Target, the bacterial molybdopterin synthase sulfur carrier subunit: MKVRVLFFGHLKDRSGECEQVDAPSSATVKDVLDILCERHPELLQWLGFTRVAVNMEYASPDTPLREGDEVALLPPMSGG

Starting design, a 67-residue helical minibinder: SEKEIEDAKEQLRYYYKMLQRLYEKEPGGREIVREDAKEVIRAIENGEGDFSSDDLEKLKDIVEKLQ

The site on the target is a largely hydrophobic patch formed by Phe8, Ala53, Ala72 and Leu74 on strands and Met56, Tyr58, Pro75 and Met77 on loops, bordered by the charged Lys12, Asp13, Arg51 and Glu57. The binder starts with helix 1 across this patch and helix 2 against target Arg51 and Tyr58. All structures and effects on binding described here come from computation, not experiment. Each variant is compared with its parent, the best design up to that point.

## Variant 1: K3R

Binder Lys3, at the start of helix 1, forms a salt bridge with target Asp13. With arginine there, predicted affinity is essentially unchanged, and the parent stays. Arg3 keeps the positive charge, but its modelled position is too uncertain to tell whether the bridge survives.

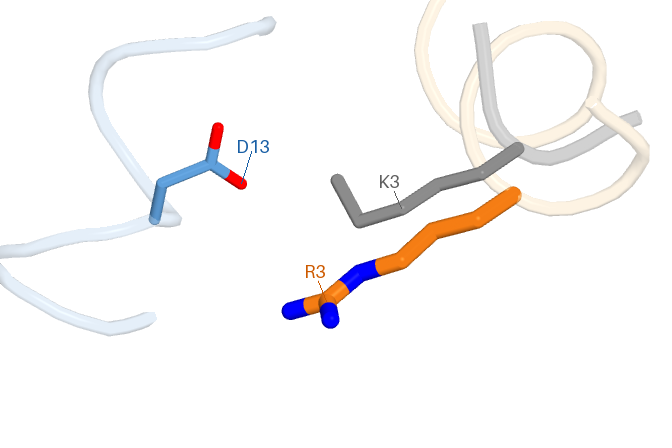
K3R near target Asp13, with the old side chain in gray, the new one in orange and the target residue in blue. Only one of the repeated predictions is pictured each time, with dashes for its possible hydrogen bonds; some don't hold up in repeat predictions, and the text doesn't count them.

## Variant 2: Q11M and E26N

Binder Gln11 in helix 1 lies against target Phe8, Leu74 and Met77 and hydrogen bonds to the Pro75 backbone. Binder Glu26, in a loop, has no stable target contact. The predicted effect is neutral, so neither mutation is kept. Met11 touches the same four residues without the hydrogen bond, and hydrophobic contact may roughly make up for that loss.

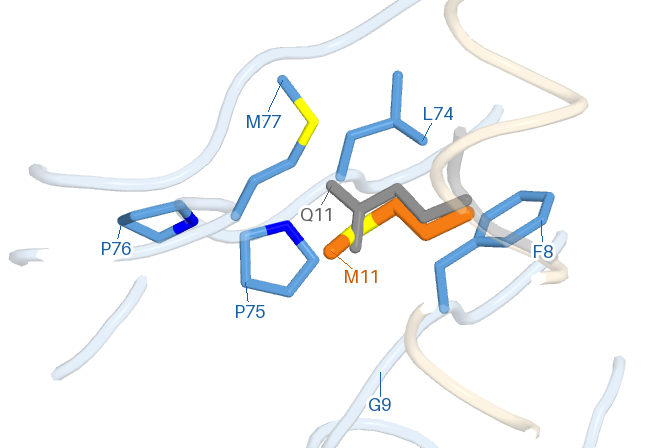
Q11M among target Phe8, Leu74, Pro75 and Met77.

## Variant 3: Q11M and L22S

The mutation of binder Gln11, beside target Phe8 and Pro75, is now paired with one at binder Leu22, a helix 1 residue without a consistent partner. Predicted affinity rises, and this variant becomes the parent. Met11 contacts target Phe8, Pro75 and Met77, Ser22 meets target Tyr58, and binder Tyr15 shifts from that ring to target Arg51 and the Pro75 backbone. The contrast with variant 2 suggests that a smaller residue at 22 lets the helix settle better, though L22S is not tested alone.

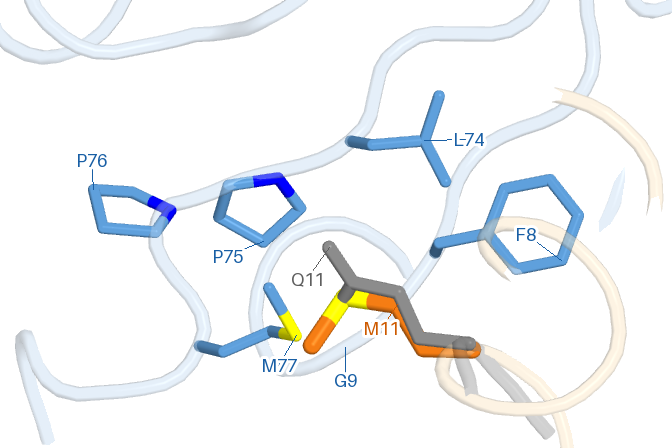
Q11M with target Phe8, Leu74, Pro75 and Met77 around it.

## Variant 4: Y15I and V40Y

Binder Tyr15 touches target Arg51, Leu74 and Met77 and hydrogen bonds to the Pro75 backbone, while binder Val40 in helix 2 touches Met77. The variant is predicted to bind worse and is dropped. Tyr40 still meets target Met77, but Ile15 makes no lasting contact. Losing the reach and hydroxyl of Tyr15 is a likely cause, although the bulk at 40 could contribute.

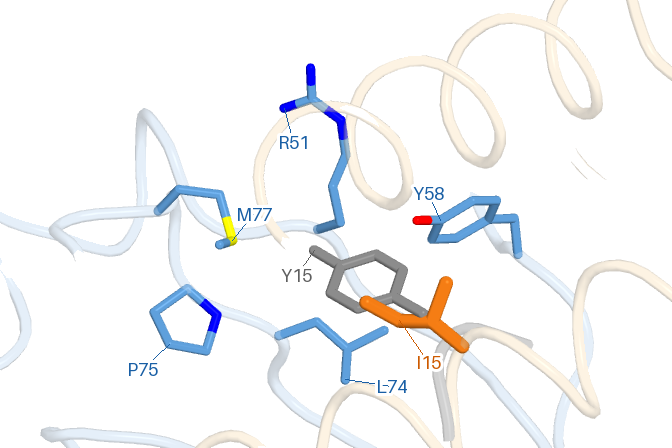
Y15I beside target Arg51, Leu74, Pro75 and Met77.

## Variant 5: V40M

Binder Val40, which rests against target Met77, is mutated alone. The predicted effect is positive, and Met40 is carried forward. It keeps the contact, and binder Asp36 now touches target Met77 too. A longer, flexible hydrophobic side chain probably fits around the target methionine better than valine does.

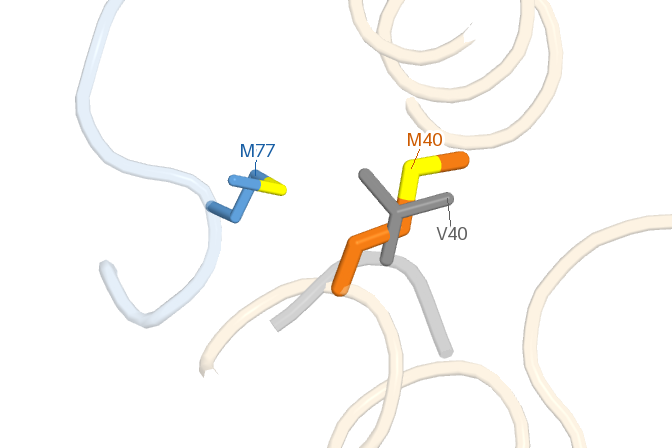
V40M next to target Met77.

## Variant 6: M11Q and N46K

Binder Met11, on target Phe8 and Pro75, reverts to glutamine, and binder Asn46 in helix 2, with no regular contact, becomes lysine. Predicted affinity falls sharply, and the parent is retained. Gln11 regains its hydrogen bond to target Pro75. However, binder Leu12 leaves target Met77, and binder Tyr15 loses its contact with target Arg51 and a hydrogen bond to the Leu74 backbone. These losses may explain the fall, but this variant cannot assign it to either mutation.

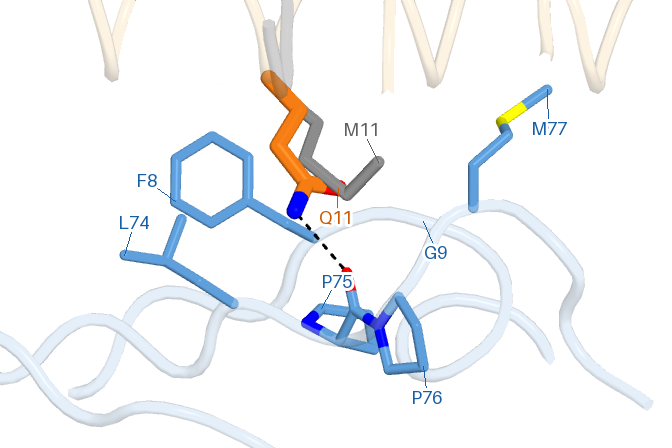
M11Q among target Phe8, Leu74, Pro75 and Met77.

## Variant 7: L19I, I32L and A43I

Binder Leu19 in helix 1 touches target Tyr58. In helix 2, Ile32 touches target Arg51 and Tyr58, and Ala43 has no settled contact. The variant is predicted to bind better, and all three mutations are kept. Ile19 and Leu32 retain the same partners, while Ile43 reaches target Met77. Fuller burial of that methionine is a plausible reason, as is a better fit around Tyr58.

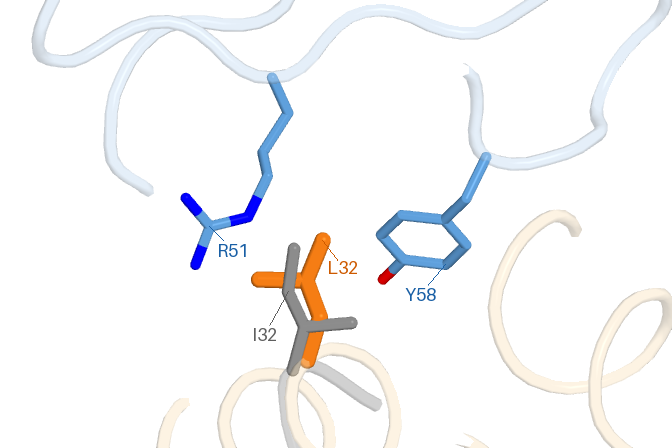
I32L beside target Arg51 and Tyr58.

## Variant 8: L12V and E39L

Binder Leu12 in helix 1 and Glu39 in helix 2 both contact target Met77, and Glu39 also hydrogen bonds to target Ser78. The predicted effect is negative, so the parent stays. Val12 no longer holds Met77, and Leu39 touches it but cannot make the side-chain hydrogen bond. Either loss could loosen the grip on this target loop.

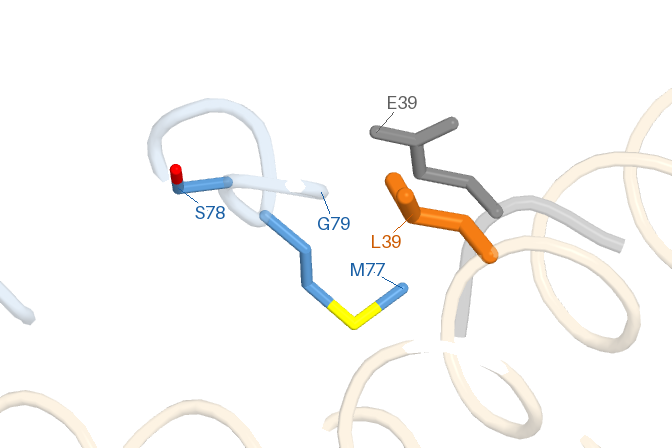
E39L near target Met77, Ser78 and Gly79.

## Variant 9: M18R and L32F

Binder Met18 in helix 1 sits among target Ala53, Met56, Tyr58 and Leu74, and binder Leu32 lies against target Arg51 and Tyr58. Predicted affinity falls, and both mutations are discarded. Arg18 hydrogen bonds to the target Val52 backbone but loses Leu74, while Phe32 gains a backbone hydrogen bond to target Tyr58 but loses Arg51. Placing a charge in the hydrophobic patch may cost more than the new bonds return, and the larger ring at 32 may also fit poorly.

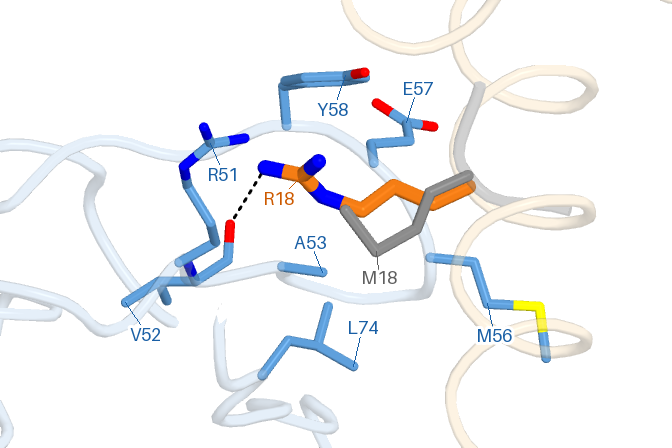
M18R among target Val52, Ala53, Met56, Tyr58 and Leu74.

## Variant 10: L12V and L32Q

Two binder leucines change: Leu12, on target Met77, and Leu32, on target Arg51 and Tyr58. This variant is predicted to bind worse than the parent and is set aside. Both new residues keep those partners, although binder Glu39 loses its hydrogen bond to target Ser78. A shorter side chain at 12 and a polar one at 32 probably bury less hydrophobic surface.

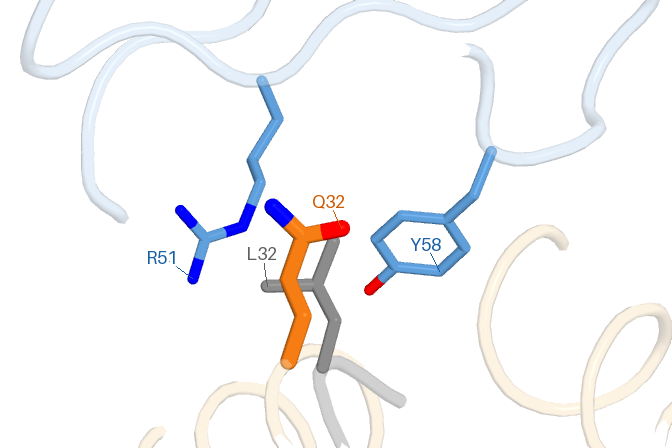
L32Q beside target Arg51 and Tyr58.

## Variant 11: K25N and K38E

Binder Lys25, at the end of helix 1, forms a salt bridge with target Glu57, while Lys38 in binder helix 2 has no stable partner. Predicted affinity rises, making this the new parent. Asn25 hydrogen bonds to target Glu57, binder Met18 gains contact with that residue, and binder Ser22 bonds to the target Tyr58 backbone. Closer seating of helix 1 may outweigh the lost bridge, though the change in overall charge could also matter.

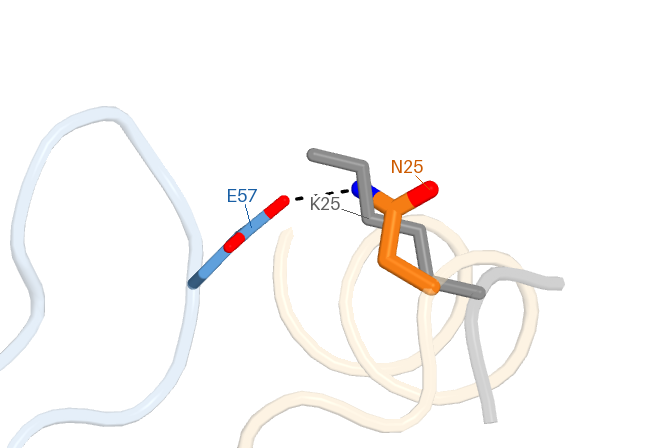
K25N next to target Glu57.

## Variant 12: I19L and E57D

Binder Ile19 touches target Tyr58, and the binder's own Glu57, in helix 3, has no persistent target contact. The predicted effect is negative, and neither mutation is kept. Leu19 still touches Tyr58 and binder Asp57 gains no partner, so the contacts do not explain the result.

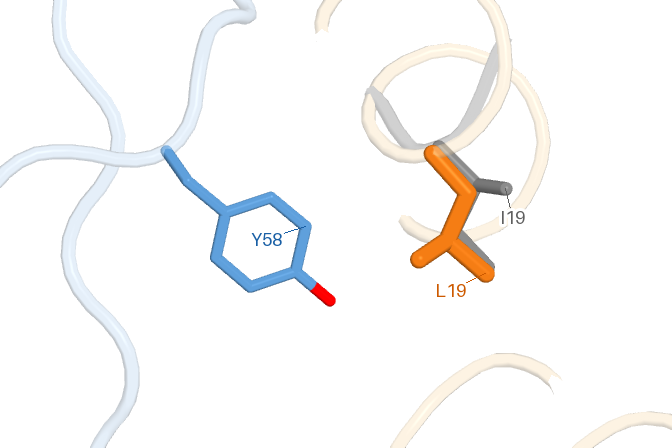
I19L next to target Tyr58.

## Variant 13: M18A, S22W and D36L

Binder Met18 contacts target Ala53, Met56, Glu57, Tyr58 and Leu74. Binder Ser22 and Asp36 both hydrogen bond to target Tyr58, and Asp36, in helix 2, also pairs with target Arg51 and touches Met77. The variant is predicted to bind far worse, leaving the parent in place. Ala18 only grazes target Tyr58, Trp22 lies against Arg51, and Leu36 has no reliable contact. Lost packing, lost polar bonds and added bulk probably combine to displace the binder.

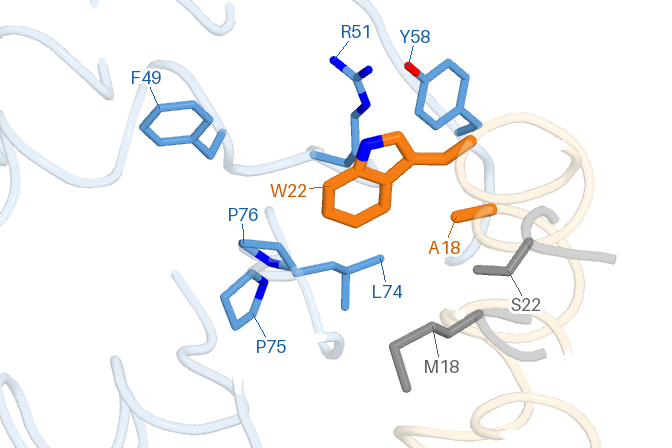
M18A and S22W near target Arg51, Tyr58 and Leu74, with the old binder overlaid on the new pose.

## Variant 14: D7Y, M40L and D55E

Binder Asp7 in helix 1 forms a salt bridge with target Lys12 but sits near the like-charged Asp13. Binder Met40 touches target Met77, and Asp55 in helix 3 has no regular partner. Predicted affinity holds about level, and the parent stays. Tyr7 rests on target Gly9 and Lys12, Leu40 keeps Met77, and Glu55 gains nothing. Removing an attraction and a repulsion together may roughly cancel out.

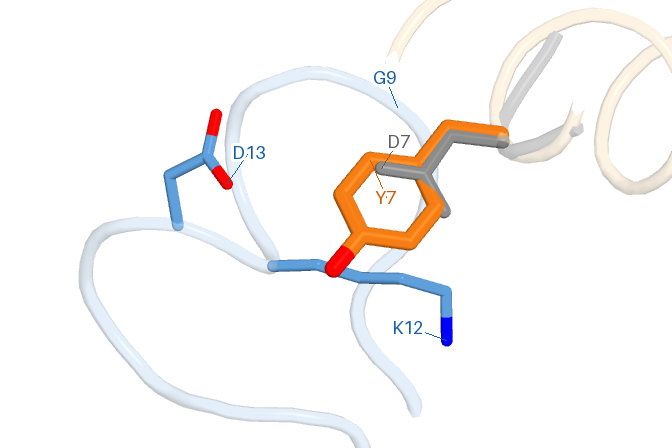
D7Y near target Gly9, Lys12 and Asp13.

## Variant 15: L12Y, E26N and G29A

Binder Leu12 touches target Met77, while binder Glu26 in the loop and Gly29 in helix 2 lack stable contacts. The predicted effect is positive, and all three mutations are carried forward. Tyr12 lies against target Met77 and hydrogen bonds to its backbone, Ala29 meets target Tyr58, and Asn26 just brushes it. Binder Tyr14 adds contact with target Ala53 and a bond to the Met56 backbone, and binder Glu35 pairs with target Arg51. The gain may come from these additions and from alanine stabilizing the helix.

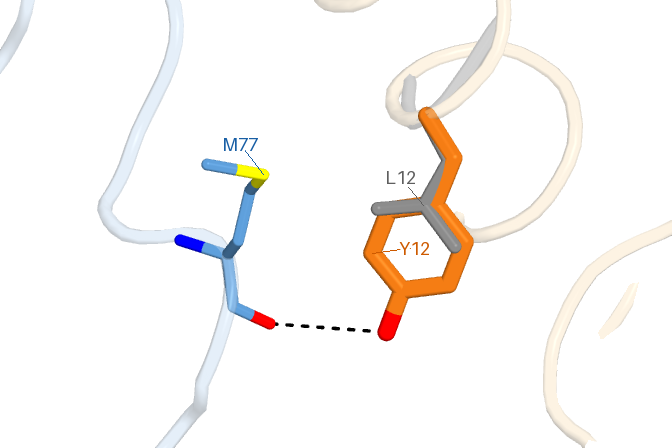
L12Y next to target Met77.

## Variant 16: M11Q

Binder Met11, still on target Phe8 and Pro75, reverts to glutamine on its own. Predicted affinity is about the same, so the parent keeps methionine. Gln11 retains both contacts and hydrogen bonds to the Pro75 backbone. Either residue appears to suit this position, which suggests that the large fall in variant 6 involves N46K or the different parent.

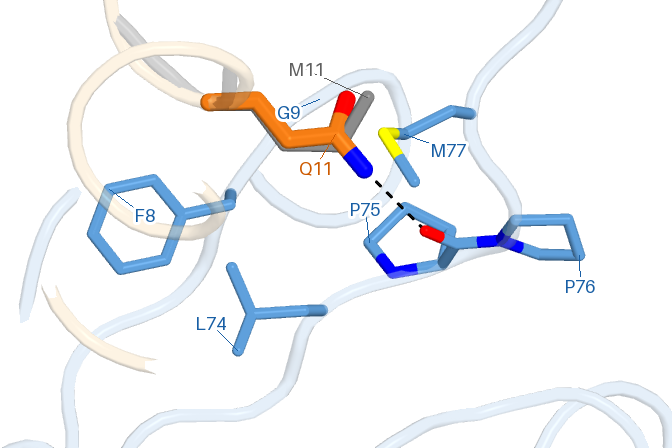
M11Q with target Phe8, Leu74, Pro75 and Met77 around it.

## The final design

The best design overall is variant 15, predicted to bind far better than the starting design: SEKEIEDAKEMYRYYYKMIQRSYENNPGARELVREDAEEMIRIIENGEGDFSSDDLEKLKDIVEKLQ

It carries Q11M, L12Y, L19I, L22S, K25N, E26N, G29A, I32L, K38E, V40M and A43I.

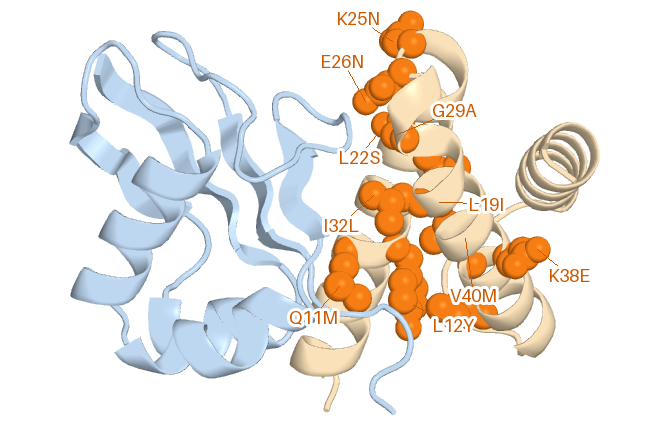
The final complex, with the target in pale blue, the binder in pale orange and side chains that differ from the start as orange spheres.

## What this target wants

The predictions favor large aromatic or hydrophobic side chains on binder helix 1, where Tyr14, Tyr15 and Met18 cover the patch around target Leu74, although Tyr14 is never varied. Position 11 accepts methionine or glutamine. Target Met77 is best enclosed, here by binder Tyr12, Tyr15, Met40 and Ile43. Only V40M is shown to raise predicted affinity on its own, so the other preferences are largely inferred from combinations.

Around target Tyr58, the predictions favor small residues at binder positions 22 and 29 and aliphatic ones at 19 and 32. Polar partners complete the edge: binder Glu35 and Asp36 for target Arg51, binder Asn25 for target Glu57, and binder Glu39 for target Ser78.

The combinations predicted to bind worse argue against shortening binder residues 12, 15 or 18, placing a charge at 18, adding a bulky ring at 22 or 32, making 32 polar, or replacing the acids at 36 and 39 with leucine.